User: The target is Maritimacin.

Target sequence: MDILRRSVSPLASEAWDELDSQAKKVLLLNLSARRFMDVEGPKGWSYSSHPTGRLDTGVSAAGGAVKFGINRVLPLVETRVGFELDIWELDNISRGAKDPDLAPLDEAAKEIALFEERAVYGGLAEAGIVGLSSASRCSVAVASEDPRGVVNALSEAVFKLRDCAVEGPYALVASPALWKVIYGGAPGYPTSKHIANLADRVVLSTQADSYVVSLRGGDFEIIVGQDFSLGFEERAGDRVRLFLTESFTFRAINPEAAVRLVL

Starting binder sequence: SEEREAIDAAIDELEEMVEEHDENGELDDDQLEELERLLGDLVAAADDGDNEAAMKFITEVHMHLQAAEGDPGVSLDDN

The two are predicted to dock like this:
Amino acid sequence: MDILRRSVSPLASEAWDELDSQAKKVLLLNLSARRFMDVEGPKGWSYSSHPTGRLDTGVSAAGGAVKFGINRVLPLVETRVGFELDIWELDNISRGAKDPDLAPLDEAAKEIALFEERAVYGGLAEAGIVGLSSASRCSVAVASEDPRGVVNALSEAVFKLRDCAVEGPYALVASPALWKVIYGGAPGYPTSKHIANLADRVVLSTQADSYVVSLRGGDFEIIVGQDFSLGFEERAGDRVRLFLTESFTFRAINPEAAVRLVL
Amino acid sequence: SEEREAIDAAIDELEEMVEEHDENGELDDDQLEELERLLGDLVAAADDGDNEAAMKFITEVHMHLQAAEGDPGVSLDDN
Repeated sequence: MDILRRSVSPLASEAWDELDSQAKKVLLLNLSARRFMDVEGPKGWSYSSHPTGRLDTGVSAAGGAVKFGINRVLPLVETRVGFELDIWELDNISRGAKDPDLAPLDEAAKEIALFEERAVYGGLAEAGIVGLSSASRCSVAVASEDPRGVVNALSEAVFKLRDCAVEGPYALVASPALWKVIYGGAPGYPTSKHIANLADRVVLSTQADSYVVSLRGGDFEIIVGQDFSLGFEERAGDRVRLFLTESFTFRAINPEAAVRLVL
Repeated sequence: SEEREAIDAAIDELEEMVEEHDENGELDDDQLEELERLLGDLVAAADDGDNEAAMKFITEVHMHLQAAEGDPGVSLDDN
């Protein structure tokens, strides 16, 4: 099914290639959860729900001849963000321009990436998504907002994960506030070296609280129906309306595999 | 100042990280150009004593390096 409708668009293949490349760059700058969570898919646009494998049998009426259960599934949320470009500027790509003005695309790509990030970290109740912030059950206070306080909290979090039999490798997911402490430095204290001894990866996120998580797999998953895609909506004169889209959901299979760091 | 010394150390570390990514073939020409521009902005902010701007540019360099480390399941090219 061609919901992207690129084949009926007024854009040349060179223009589509440039738009795809630029959108990918902006998406990669704004996505963080996929760097430590399992990504299942893409399963296709028509994949509208994800089975959990659980059947709820407690709903059967007593004394009824027909017993039944209801499968628990996760609906995928389908997203779309529109933007407009000038056909003359799109033609400039085919003329060989190295500096096309794609600011509306950049803004749309950032918005749709941050939508996924907010849903995964913070939840989207309307779609039945319980975000990592609500699913995680363990926390460690950062006793002082300095590099030693961060390293001590990271060390304690790793021990908590090991106590729950959650093995490494581990990642530190850094909020902006924690990031500034980590990379703002403290002369004479080798913060980066200590973090590297405890976490195999540091993941920056503008949308997350800080966490220590396992990279072992099987604990968190983003399920993707149609992954990020660019499509054509309409042309009205010199204006071309385009959109970015994806469909996804999220669940924490083992919420004990994330320890929140509290500043 | 201690804060300036930390920023100078971060600049040195970031320059080495960019060089390593480039040597490993992990940066295309556009990515390298953008990182070099951000490093220039960082050095300029540090020289001006604008520590808040310097921290912003440190963060931006790290975000661009993170983006260059690979495609974590984004399949835009599969339209």

Every structure and binding outcome here is a prediction from modeled complexes, not a measurement. Is the variant with D to A at binder position 71 a weaker or stronger partner for the target?

Advisor: Stronger, by prediction, so it becomes the parent sequence. This loop residue gives up a salt bridge with target K24 and now grazes target L28, R34 and R35. Nearby, binder V74 and L76 gain contacts with target L27 and L230, suggesting that removing the charge lets the loop settle against nonpolar surface.

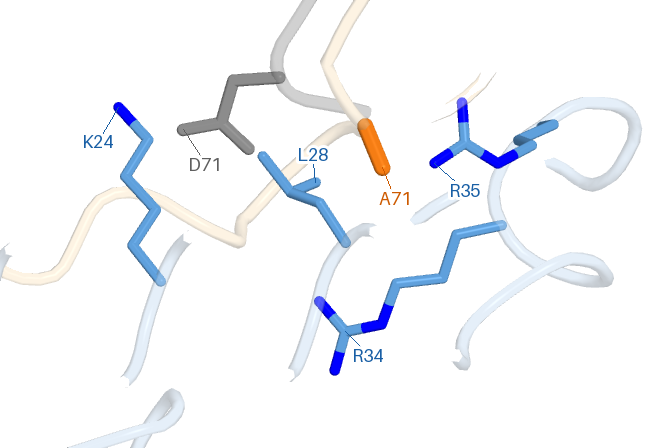
D to A at position 71 (old side chain gray, new orange), with target K24, L28, R34 and R35 in blue. The close-ups each come from a single predicted structure, whose polar contacts are dashed; the text follows the consensus of the predictions, so the two can differ.

User: What does M to F at position 55 do to binding?

Advisor: Nothing notable; predicted binding holds steady, and the parent sequence stays. In helix 3, methionine rests on target Y183 and G184, while phenylalanine meets W179, K180 and Y183. Either hydrophobic side chain seems to suit this aromatic patch.

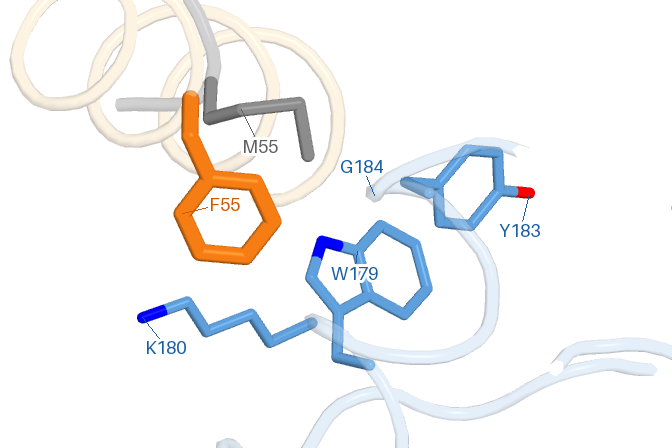
M to F at position 55, with target W179, K180, Y183 and G184.

User: Does A to E at position 9 make this a better binder?

Advisor: No, it is predicted to be no different, and the swap is dropped. The helix 1 alanine has no steady target contact, and glutamate only brushes target G188.

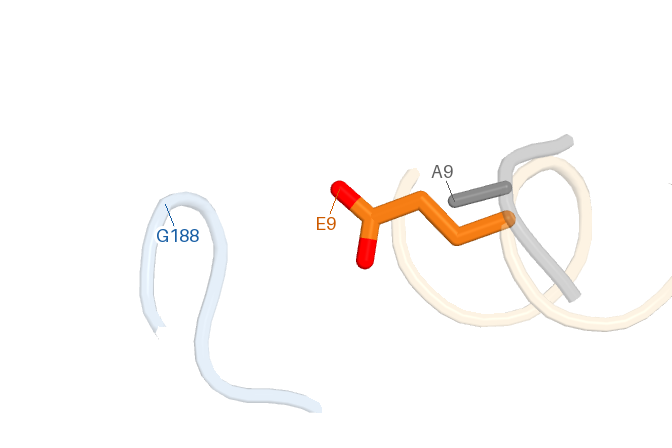
A to E at position 9, with target G188.

User: Good or bad for binding: E to Q at position 3?

Advisor: Neither, as modeled, so E3 stays. This helix 1 glutamate has no lasting partner on the target. Neutral glutamine reaches target G184, but that contact apparently adds little.

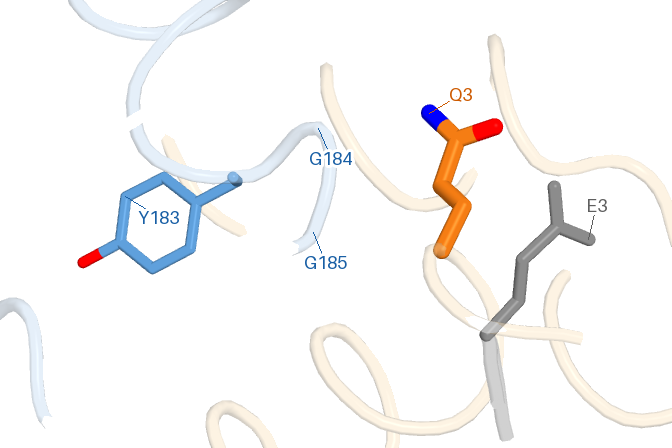
E to Q at position 3, with target Y183, G184 and G185.

User: What happens to binding with E to L at position 13, Q to Y at 66 and G to Y at 70?

Advisor: It is predicted to fall sharply, and the swaps are discarded. In the parent sequence, E13 in helix 1 hydrogen-bonds to target S192, Q66 in helix 3 to target R35 and L204, and loop residue G70 to target R35. The variant cannot be placed reliably, so its contacts are unknown. Lost hydrogen bonds or crowding by the tyrosines could be responsible, but no swap can be singled out.

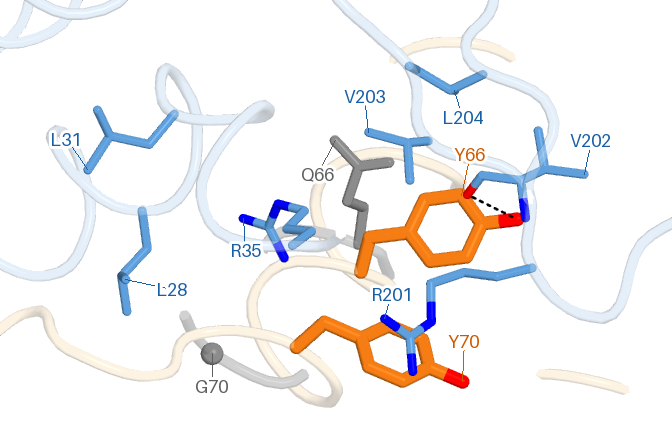
Q to Y at position 66 and G to Y at 70, with target residues including L28, R35 and L204.

User: Is the variant with G to D at position 73 a weaker or stronger partner?

Advisor: Weaker, the prediction suggests, so G73 stays. The loop glycine lightly touches target R34 and D227; aspartate grazes only R34, and binder P72 loses target V39. The loop may need glycine's backbone freedom here.

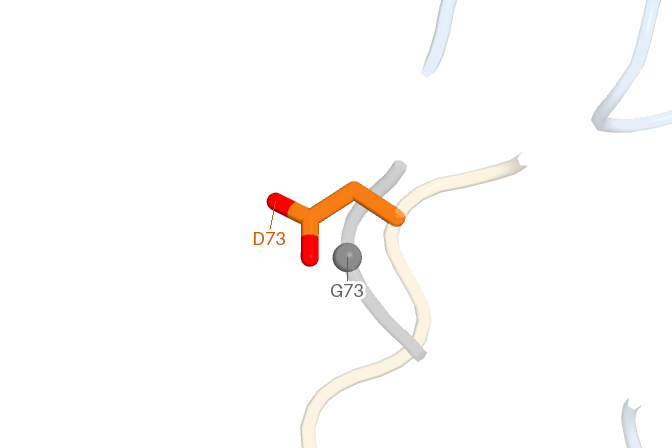
G to D at position 73, with the old binder laid onto the new pose.

User: What do I to L at position 58, A to V at 67 and A to V at 71 do to binding?

Advisor: They weaken predicted binding, and the set is dropped. In helix 3, residue 58 keeps target Y183 and adds W179, while residue 67 stays against target L28 and L29. Loop residue 71 goes from grazing target L28, R34 and R35 to resting against them. Elsewhere, binder D30 loses its salt bridge with target K25, and binder H62 leaves target L204. Those losses may outweigh the added packing, but this step isolates no swap.

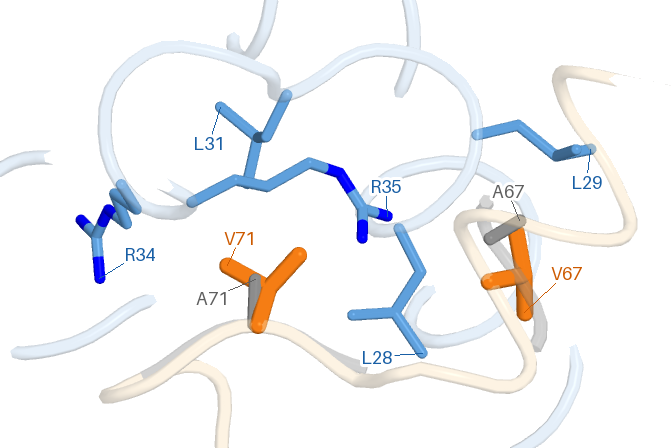
A to V at positions 67 and 71, with target L28, L29, L31, R34 and R35.

User: Does A to W at position 67 make this a better binder?

Advisor: No, a worse one by prediction, so A67 stays. Tryptophan keeps alanine's contacts with target L28 and L29 and also reaches K25, whose salt bridge with binder D30 disappears. The large ring plausibly disturbs that pairing.

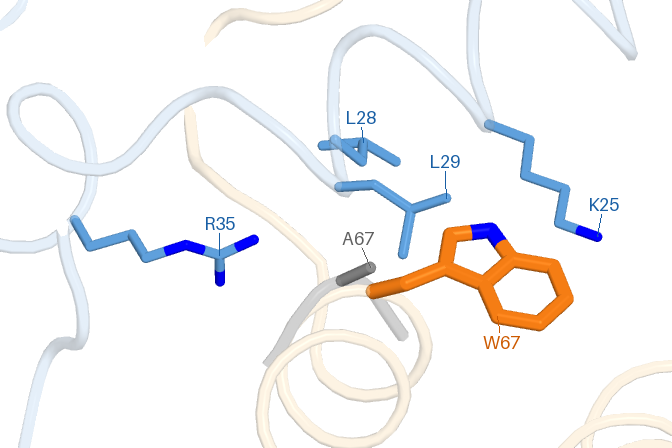
A to W at position 67, with target K25, L28, L29 and R35.

User: Good or bad for binding: A to D at position 67?

Advisor: Very bad, as modeled, and the parent sequence stands. Aspartate abandons target L28 and L29 for a salt bridge with R35. The binder shifts, separating its E2 from target P187 and its D30 from target K25. The leucine patch probably accommodates a charge poorly.

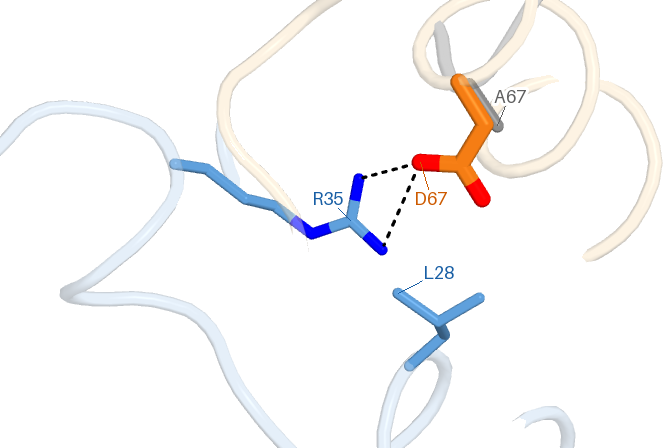
A to D at position 67, with target L28 and R35 and the old binder laid onto the new pose.

User: What happens to binding with A to E at position 9, D to E at 30 and A to V at 71?

Advisor: It is expected to go up, and all three enter the parent sequence. Residue 9, previously without a steady contact, meets target P187 and hydrogen-bonds to the G188 backbone. In helix 2, E30 preserves the salt bridge with target K25. V71 fits against target L28, R34 and R35, which alanine only skims. Credit belongs to the set, since E9 alone is neutral and V71 also appears in a losing combination.

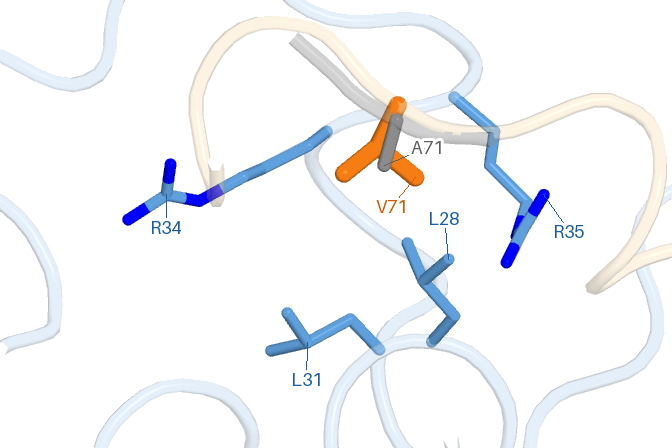
A to V at position 71, with target L28, L31, R34 and R35.

User: On this parent sequence, does M to F at position 55 give a weaker or stronger partner?

Advisor: Apparently neither, in the prediction, so M55 stays. Methionine touches target Y183; phenylalanine adds K180 and G184 without evident benefit.

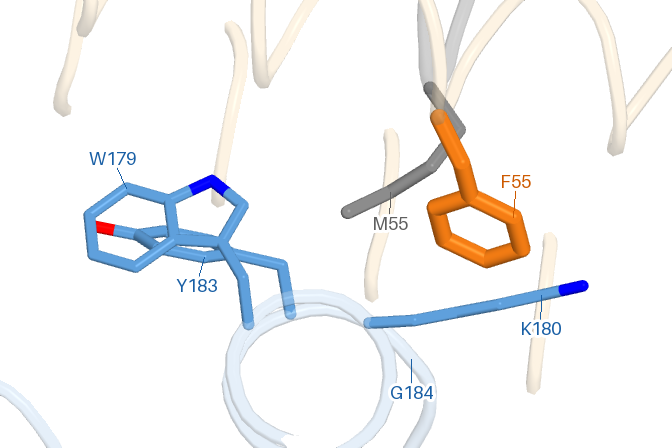
M to F at position 55, with target W179, K180, Y183 and G184.

User: What does Q to N at position 66 do to binding?

Advisor: It weakens computed binding and is not kept. Glutamine lies against target R35, hydrogen-bonds to it through the backbone, and also bonds to the backbone of target L204. Asparagine still packs and bonds with R35 but loses L204, probably because it is one carbon shorter.

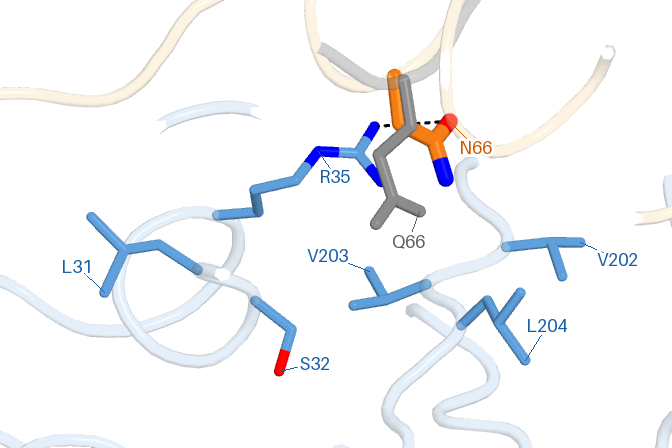
Q to N at position 66, with target residues including R35, V203 and L204.

User: Does H to F at position 62 make this a better binder?

Advisor: Yes, it is predicted to, and F62 joins the parent sequence. This helix 3 histidine contacts target W179 and Y183, hydrogen-bonding to the latter. Phenylalanine gives up Y183 and nestles among W179, V202 and L204, where a nonpolar ring seems worth more than the hydrogen bond.

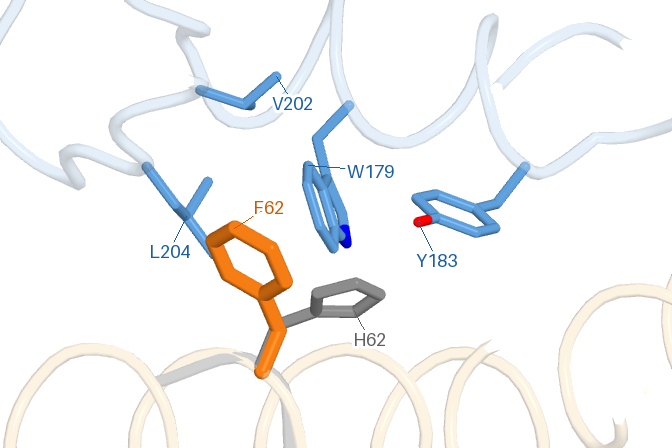
H to F at position 62, with target W179, Y183, V202 and L204.

User: With F62 in place, is M to F at position 55 good or bad for binding?

Advisor: Neither, by prediction, and M55 remains. Both side chains contact target W179 and Y183, and phenylalanine's extra reach to K180 again brings no clear gain.

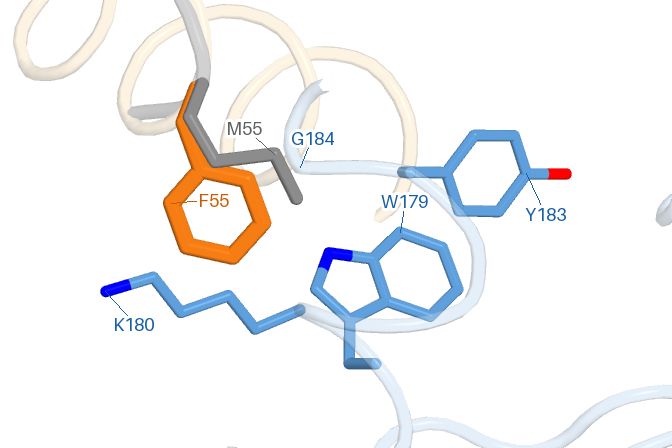
M to F at position 55, with target W179, K180, Y183 and G184.

User: What happens to binding with V to Y at position 74?

Advisor: It is expected to go down, so V74 stays. Tyrosine retains this loop position's backbone hydrogen bond to target D227 but loses valine's packing against target L27 and F228. Binder P72 also loses its hydrogen bond to target R34, and binder L76 leaves target L230. The ring may be too large for the loop to sit snugly.

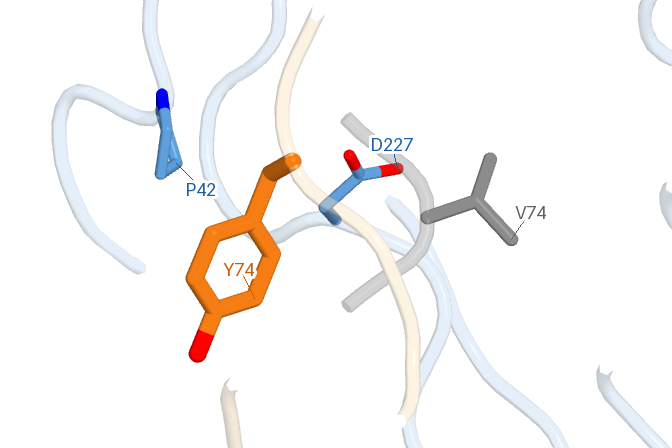
V to Y at position 74, with target P42 and D227 and the old binder laid onto the new pose.

User: Is the variant with L to P at binder position 27 a weaker or stronger partner?

Advisor: Neither, as modeled, and the swap is left out. Neither residue makes steady target contact from this loop, which probably explains the tolerance.

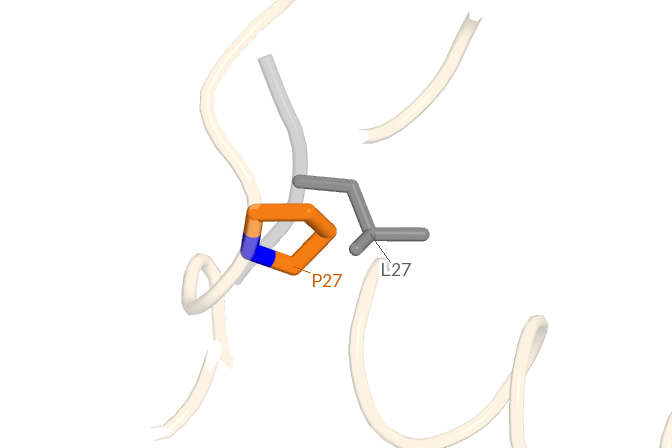
L to P at binder position 27.

User: Which design comes out best overall?

Advisor: The one carrying A to E at position 9, D to E at 30, H to F at 62 and D to V at 71, by way of alanine. It is predicted to bind far better than the start, with a confidently modeled interface.

Final sequence: SEEREAIDEAIDELEEMVEEHDENGELDDEQLEELERLLGDLVAAADDGDNEAAMKFITEVFMHLQAAEGVPGVSLDDN

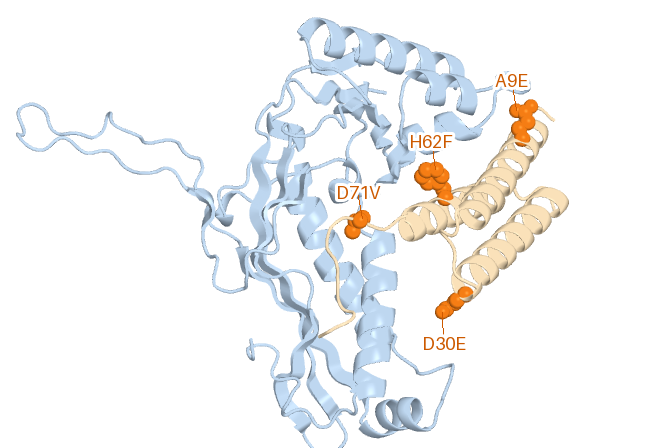
The final complex, with the target pale blue, the binder pale orange and the side chains that differ from the start as orange spheres.

User: What does this target want from a binder?

Advisor: The predictions favor an interface carried by helix 3 and the following loop. On the helix, they favor phenylalanine at 62 against target W179, V202 and L204, glutamine at 66 to span target R35 and L204, and small, nonpolar alanine at 67 against target L28 and L29. Position 55 accepts methionine or phenylalanine.

In the loop, they favor a compact nonpolar residue at 71, glycine at 73, and valine at 74 against target L27 and F228. The best design also keeps an acidic residue at 30 paired with target K25.

They argue against aspartate at 67, 71 or 73, extra bulk at 67 or 74, a shorter amide at 66, and combining leucine at 13 with tyrosines at 66 and 70.